Q: A lone glutamate sits on a helix beside a patch of leucines and isoleucines. That is the site on our target, a bacterial RelE/StbE family mRNA interferase toxin, and the binder is a nanobody.

Target: MFTLVVPDQFLKTANKFFNRHPDLISQLIKIIEILINDPLHPSLQLHSLKGKFKGLSAIRLAYKYRITIIMQIEKKEITLIDIGSHNNIYR

Starting nanobody: QVQLVESGGGLVQAGGSLRLSCAASGFTSRIFIMRWYRQAPGKEREWVAAILPRFDFTYYADSVKGRFTISRDNAKNTVYLQMNSLKPEDTAVYYCNVLLVDAGGRLESYWGQGTQVTVSA

Modelled complex:
Amino acid sequence: MFTLVVPDQFLKTANKFFNRHPDLISQLIKIIEILINDPLHPSLQLHSLKGKFKGLSAIRLAYKYRITIIMQIEKKEITLIDIGSHNNIYR
Amino acid sequence: QVQLVESGGGLVQAGGSLRLSCAASGFTSRIFIMRWYRQAPGKEREWVAAILPRFDFTYYADSVKGRFTISRDNAKNTVYLQMNSLKPEDTAVYYCNVLLVDAGGRLESYWGQGTQVTVSA
Repeated sequence: MFTLVVPDQFLKTANKFFNRHPDLISQLIKIIEILINDPLHPSLQLHSLKGKFKGLSAIRLAYKYRITIIMQIEKKEITLIDIGSHNNIYR
Repeated sequence: QVQLVESGGGLVQAGGSLRLSCAASGFTSRIFIMRWYRQAPGKEREWVAAILPRFDFTYYADSVKGRFTISRDNAKNTVYLQMNSLKPEDTAVYYCNVLLVDAGGRLESYWGQGTQVTVSA
């Protein structure tokens, strides 16, 4: 079981995102459940990021949208960092 | 210590109504999500409804949309599930779940003991 960490900055970013995409809030709920129970679940499409985002990973929120995370396996912690479209979140 | 106490379950005829309550106490952390789950005999536990106070958002499983309403008492840490037009397939143990956010941002999950709902034909 992993502990999820949801920093205040992520909550602020999420408020802005879900104001524009309220239909995706239910998907966030599903992702939180999956992350806690099995962060390697194939539906998340987890992958490591490279370059200036090295140390971060990304998971799928929806077809065009991703959440960036930090996964600390030794601590069994997952920190939610940012949320947005694929083109914008990696800028 | 965090405590969740469900109440309001019982036996009701099909077409009837029940109101479940979940009173949460014993914490100073913020509530991130409060949810109702149910588990029928021989089946896996399933989502029923959720309320996310920060987003002013409620969400329902397809099987209960239009019949069940989740709500929250602003003055109390209490969540309700109003269940209308009940069907025999709604028979299950209903569980309250809360995700709290502590000062460090960590989510902690807590479960109630459950309350039995039985809907007779």

How do they meet?

A: Every structure and binding effect here is computed, not measured. Numbering runs sequentially along each chain, without an antibody scheme. The glutamate, target E33, pairs with binder R35 and Y37. CDR1 and CDR2 cover the helices, while CDR3 runs along a target strand at L4 and V6.

Q: The swaps are all in the binder, starting with F55Y/G105W/R106W. F55 rests on target A14, N15 and F18, G105 forms a backbone hydrogen bond with target V6, and R106 touches target T3 and salt-bridges E77. What happens?

A: Predicted binding is much weaker, and no reliable pose emerges. Two tryptophans may crowd the strand, but no single swap can be blamed.

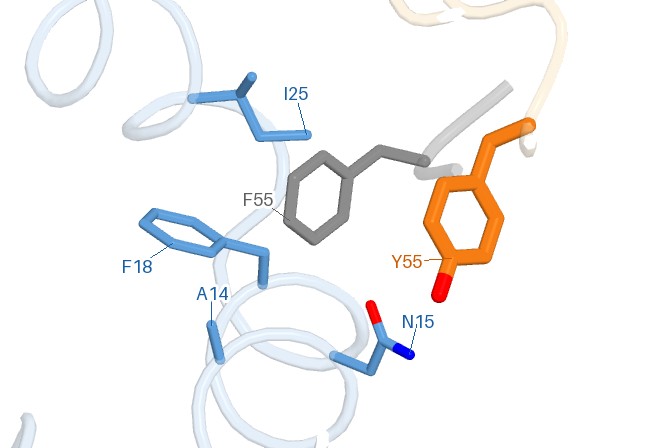
F55Y, overlaid on the earlier pose near target A14, N15 and F18, with the old side chain gray, the new orange and the target blue. Throughout, dashed lines are the polar contacts of just the one model drawn; the description keeps to bonds found in a majority of the models.

Q: What about R35K/F55R/R106W, changing the partners of target E33, F18 and E77?

A: It scores far below the start. Its placement is uncertain, though losing an aromatic ring and the E77 salt bridge could both hurt.

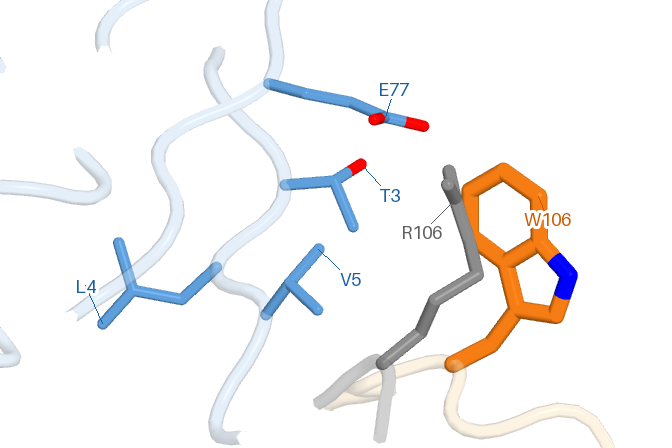
R106W, overlaid on the earlier pose near target T3, V5 and E77.

Q: In F57Y/G104I/G105P, F57 lies against target I25 and I29, G104 grazes target V5, and G105 bonds to V6. The result?

A: Predicted affinity is much lower, with no trustworthy pose. Proline lacks a backbone NH, so it may disrupt the strand pairing.

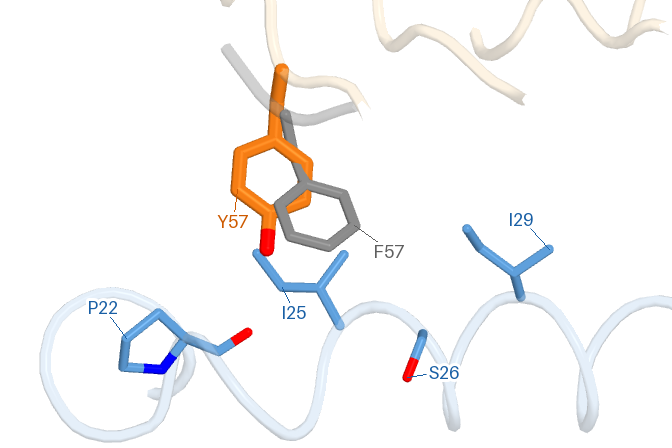
F57Y, overlaid on the earlier pose near target I25, S26 and I29.

Q: R54L changes a CDR2 arginine that leans on target L11 and N15. How does it do?

A: It scores above the start and becomes the current lead. L54 keeps the L11 contact and makes a backbone hydrogen bond to N15, though binder Y59 leaves target I29. Leucine probably suits its nonpolar neighbor better than a charged side chain does.

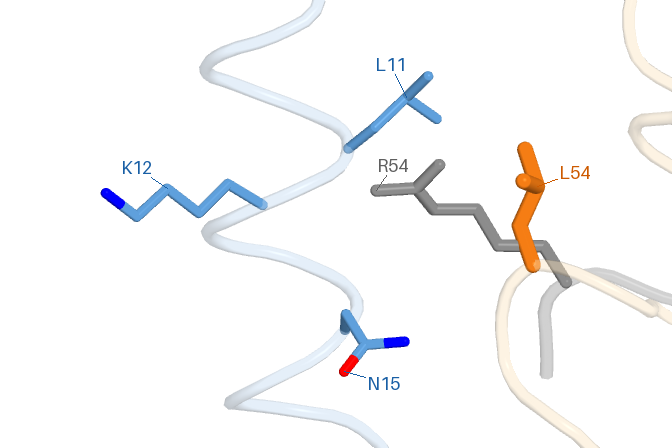
R54L beside target L11, K12 and N15.

Q: Next is F32N/G105D/L107I. Besides G105's bond to V6, this involves F32, on target L11 and I32, and L107, which contacts target L4 and V6 and pairs with L4's backbone.

A: The variant is far inferior by the score, and its pose is unresolved. Polar side chains may be unwelcome on this greasy surface.

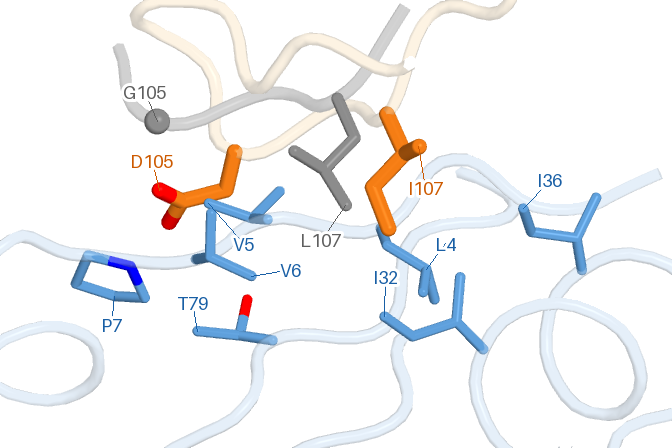
L107I and G105D, overlaid on the earlier pose near target L4, V5 and V6.

Q: And I33L/R35Q/R106N? Binder I33 only brushes target I29, while the arginines pair with target E33 and E77.

A: Predicted binding is far weaker than the current lead's. No dependable pose results, plausibly because neutral amides cannot replace two salt bridges.

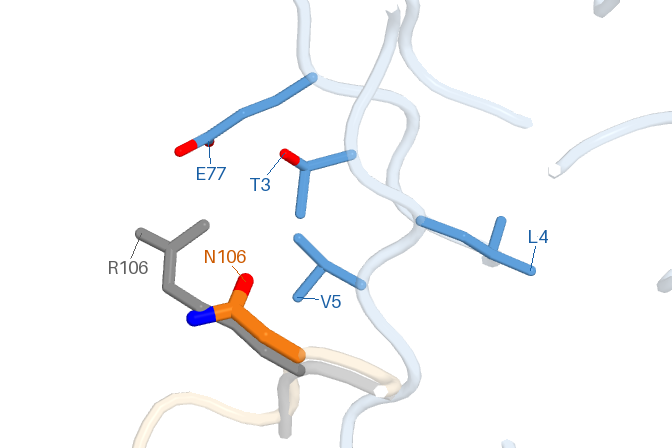
R106N near target T3, V5 and E77.

Q: L52P/G105S/R106S alters L52, which sits on target I29, and the partners of target V6 and E77. Where does it land?

A: Far below the current lead, without a convincing pose. Proline could distort CDR2, and serine offers E77 no charge.

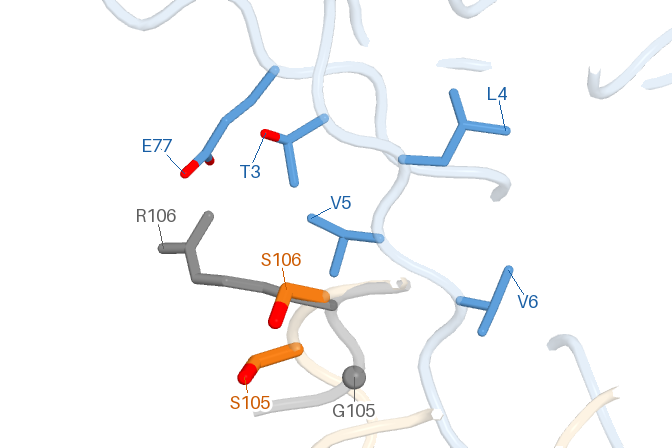
G105S and R106S, overlaid on the earlier pose near target T3, V6 and E77.

Q: Consider I33Q/F55L/G104N. I33 and G104 skim target I29 and V5, and F55 now contacts target A14, N15 and L28.

A: Predicted affinity is lower. Q33 and N104 remain marginal, L55 keeps A14 and N15 but misses L28, and binder V101 leaves target V6. Leucine may be too small for that hollow.

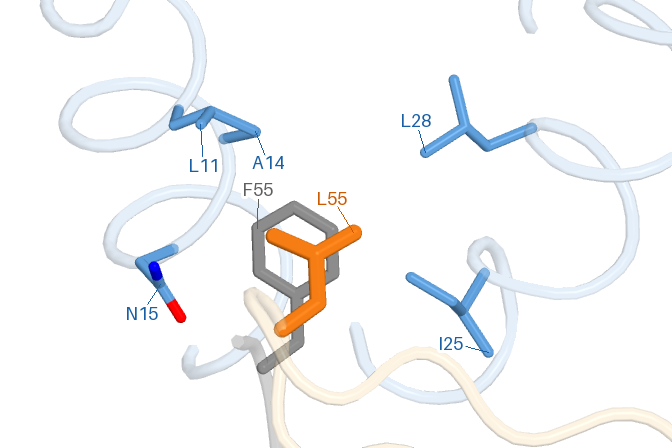
F55L among target A14, N15 and L28.

Q: R35Y/F55W/F57T changes the salt bridge to target E33, that same F55, and F57, now against target I25. What follows?

A: Predicted binding is stronger, making this the current lead. Y35 hydrogen-bonds to E33 and lies on target I29. W55 covers target A14, N15 and F18 and hydrogen-bonds to L11's backbone, while T57 just reaches target N19. Binder I33, W47 and L99 gain contacts, as L54 loses its own and F32 leaves target I32. The larger rings may cover more nonpolar surface, though the swaps share the credit.

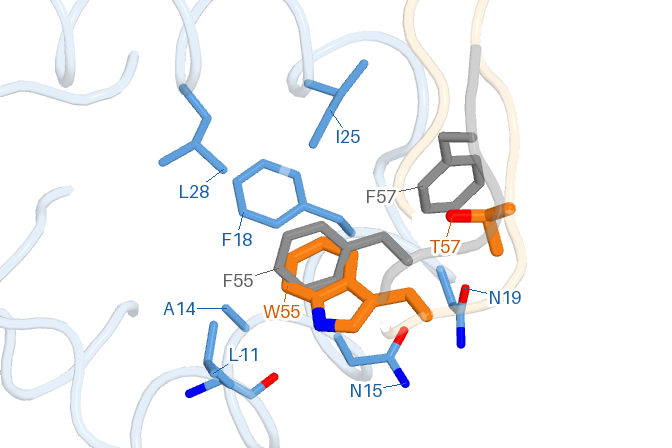
F55W and F57T near target L11, A14, N15, F18 and N19.

Q: W55F/T57F/A103E restores both phenylalanines, replacing the tryptophan on target F18 and the threonine near N19. A103 has no lasting contact. The outcome?

A: It scores far below the current lead. F55 touches target A14, N15, F18 and L28 but cannot hydrogen-bond to L11, F57 regains target I25, and E103 finds no partner. Binder Y59 leaves target P22 and I25. This suggests that W55, T57 or both matter, although the added charge could contribute.

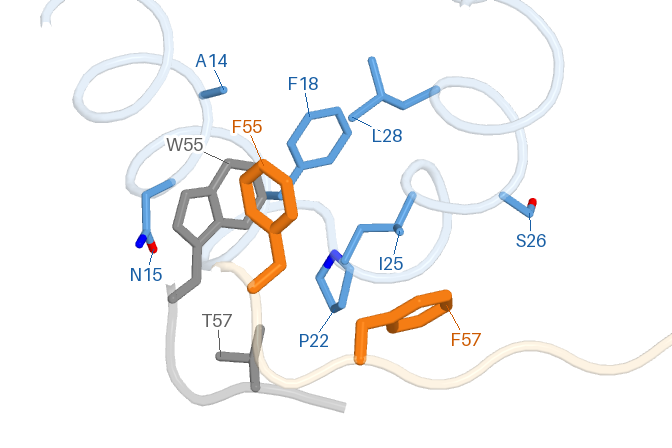
W55F and T57F near target A14, F18, I25 and L28.

Q: For R30K/V101M/S109K, R30 salt-bridges target D8, V101 touches target V6, and S109 hydrogen-bonds to target E33. How does it compare?

A: Predicted affinity is essentially unchanged, so the current lead stays. K30 lets go of D8, M101 reaches target L11, and K109 salt-bridges E33. The gains and losses may cancel.

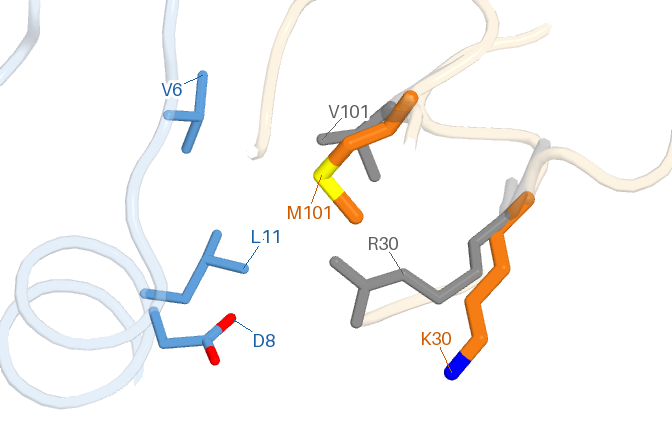
V101M and R30K near target V6, D8 and L11.

Q: Take W55F/Y59R/N97D. W55 bonds to target L11, Y59 rests on target P22 and I25, and N97 grazes target E33.

A: That variant is much inferior by the score. F55 still packs broadly, R59 keeps both contacts and bonds to P22's backbone, and D97 holds nothing. Binder I33 and L99 lose their packing. Tryptophan may again be missed, and aspartate may repel E33.

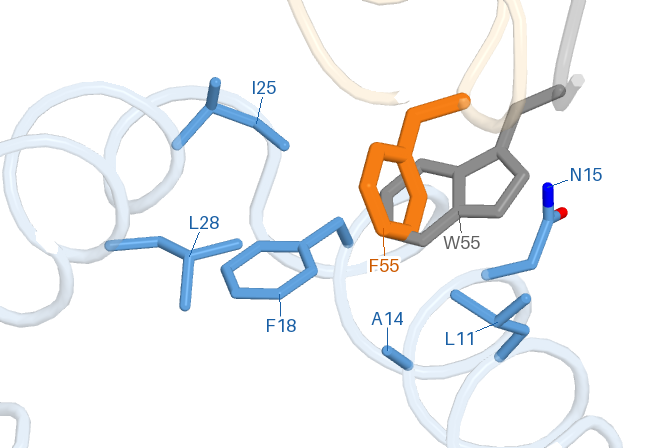
W55F among target L11, A14, N15, F18 and L28.

Q: What does Y35R do alone, replacing the tyrosine on target I29 and E33?

A: Predicted binding is much weaker. R35 recovers the E33 salt bridge, but neither it nor binder I33 packs against I29, and binder W47 and Y59 lose contacts. In this setting, the ring's packing seems worth more than the charge.

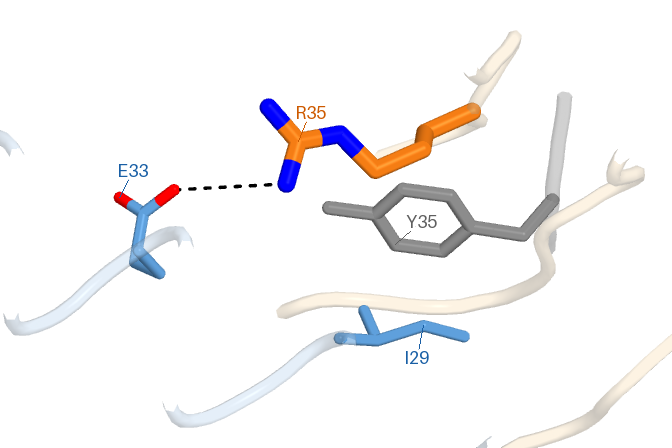
Y35R beside target I29 and E33.

Q: Then comes F32D/Y35A/G105L, at the residues meeting target L11, I29 and E33, and V6.

A: Predicted affinity is far lower. D32 and A35 make no stable contacts, and target D8 and F18 lose their partners, though L105 keeps the V6 backbone bond. Removing two aromatic rings is the likely cost.

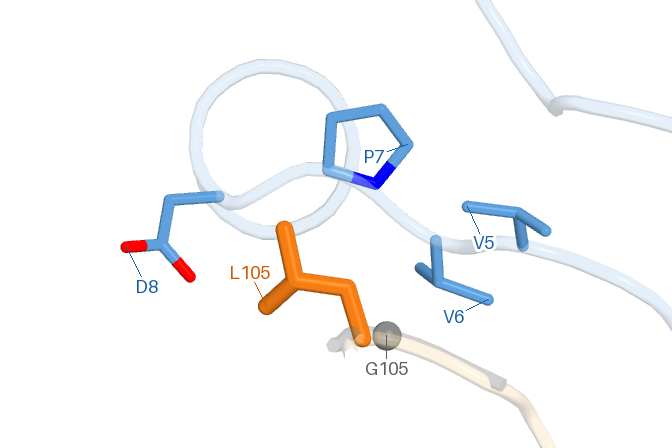
G105L along target V5, V6, P7 and D8.

Q: How about I33L alone, where the isoleucine now presses on target I29?

A: It scores below the current lead. L33 still contacts I29, while binder V101 slips off target V6. The contacts offer little further explanation.

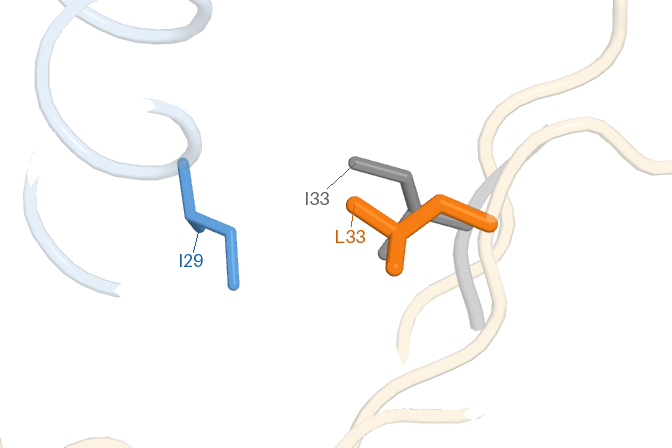
I33L beside target I29.

Q: I33L/Y35R/V101P joins those two swaps, at target I29 and E33, with one at V101, which touches target V6. What is predicted?

A: It is superior by the score and becomes the current lead. The pose shifts. R35 packs against and salt-bridges E33, binder Y37 bonds to E33, L33 barely meets the helix, and P101 has no steady contact. Binder F32 moves from target L11 to V6 and I32, while R30 and W47 lose contacts. Since I33L and Y35R each hurt alone, proline may reshape CDR3 to allow a pose that suits them, but V101P is never tested alone.

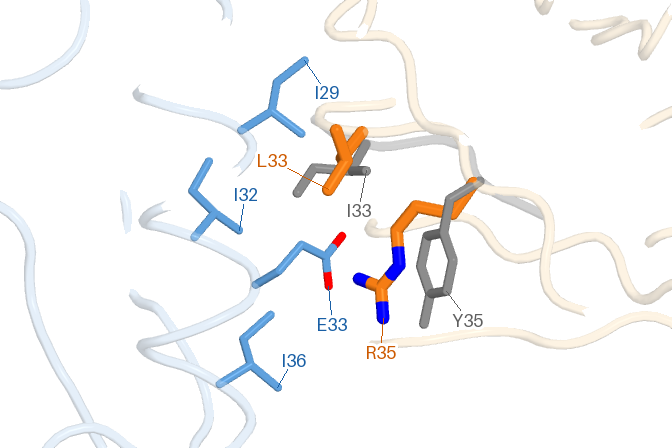
Y35R and I33L near target I29, I32 and E33, with the old binder overlaid on the new pose.

Q: Which design is best overall?

A: That last one, which scores far above the start and has a confidently predicted interface. It carries I33L/R54L/F55W/F57T/V101P, with position 35 back to arginine.

Final nanobody: QVQLVESGGGLVQAGGSLRLSCAASGFTSRIFLMRWYRQAPGKEREWVAAILPLWDTTYYADSVKGRFTISRDNAKNTVYLQMNSLKPEDTAVYYCNVLLPDAGGRLESYWGQGTQVTVSA

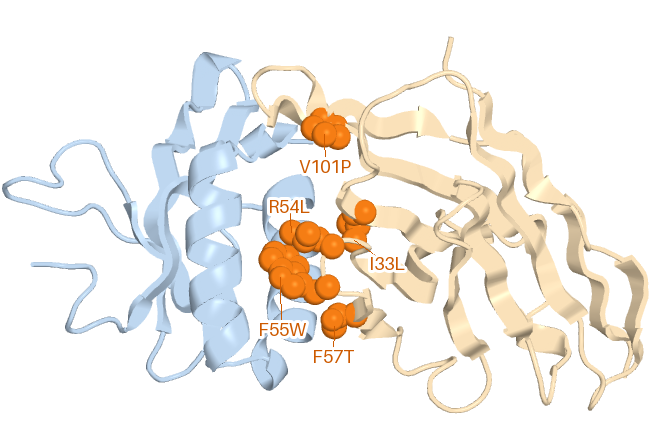
The final complex, with the target pale blue, the binder pale orange and side chains differing from the start as orange spheres.

Q: So what does this target want from a binder?

A: The predictions favor a large aromatic at binder 55, with tryptophan covering target A14, N15, F18, I25 and L28. Nonpolar packing continues with F32 on target V6 and I32, L52 on L28 and I29, and Y59 on I29 and K30. Leucine is preferred to arginine at 54, and a small threonine at 57 fits beside target I25 and S26.

Target E33 favors hydrogen-bond donors, with binder Y37 joined by tyrosine or arginine at 35, depending on the pose. In CDR3, G105 and L107 pair with the target's backbone at V6 and L4, and R106 supplies a positive charge for E77.

The predictions disfavor changing that CDR3 stretch, shrinking 55 or making 32 polar, although all of that evidence comes from combined swaps. They also caution against discarding a swap for good, since one that lowers predicted affinity alone can belong to a higher-scoring combination.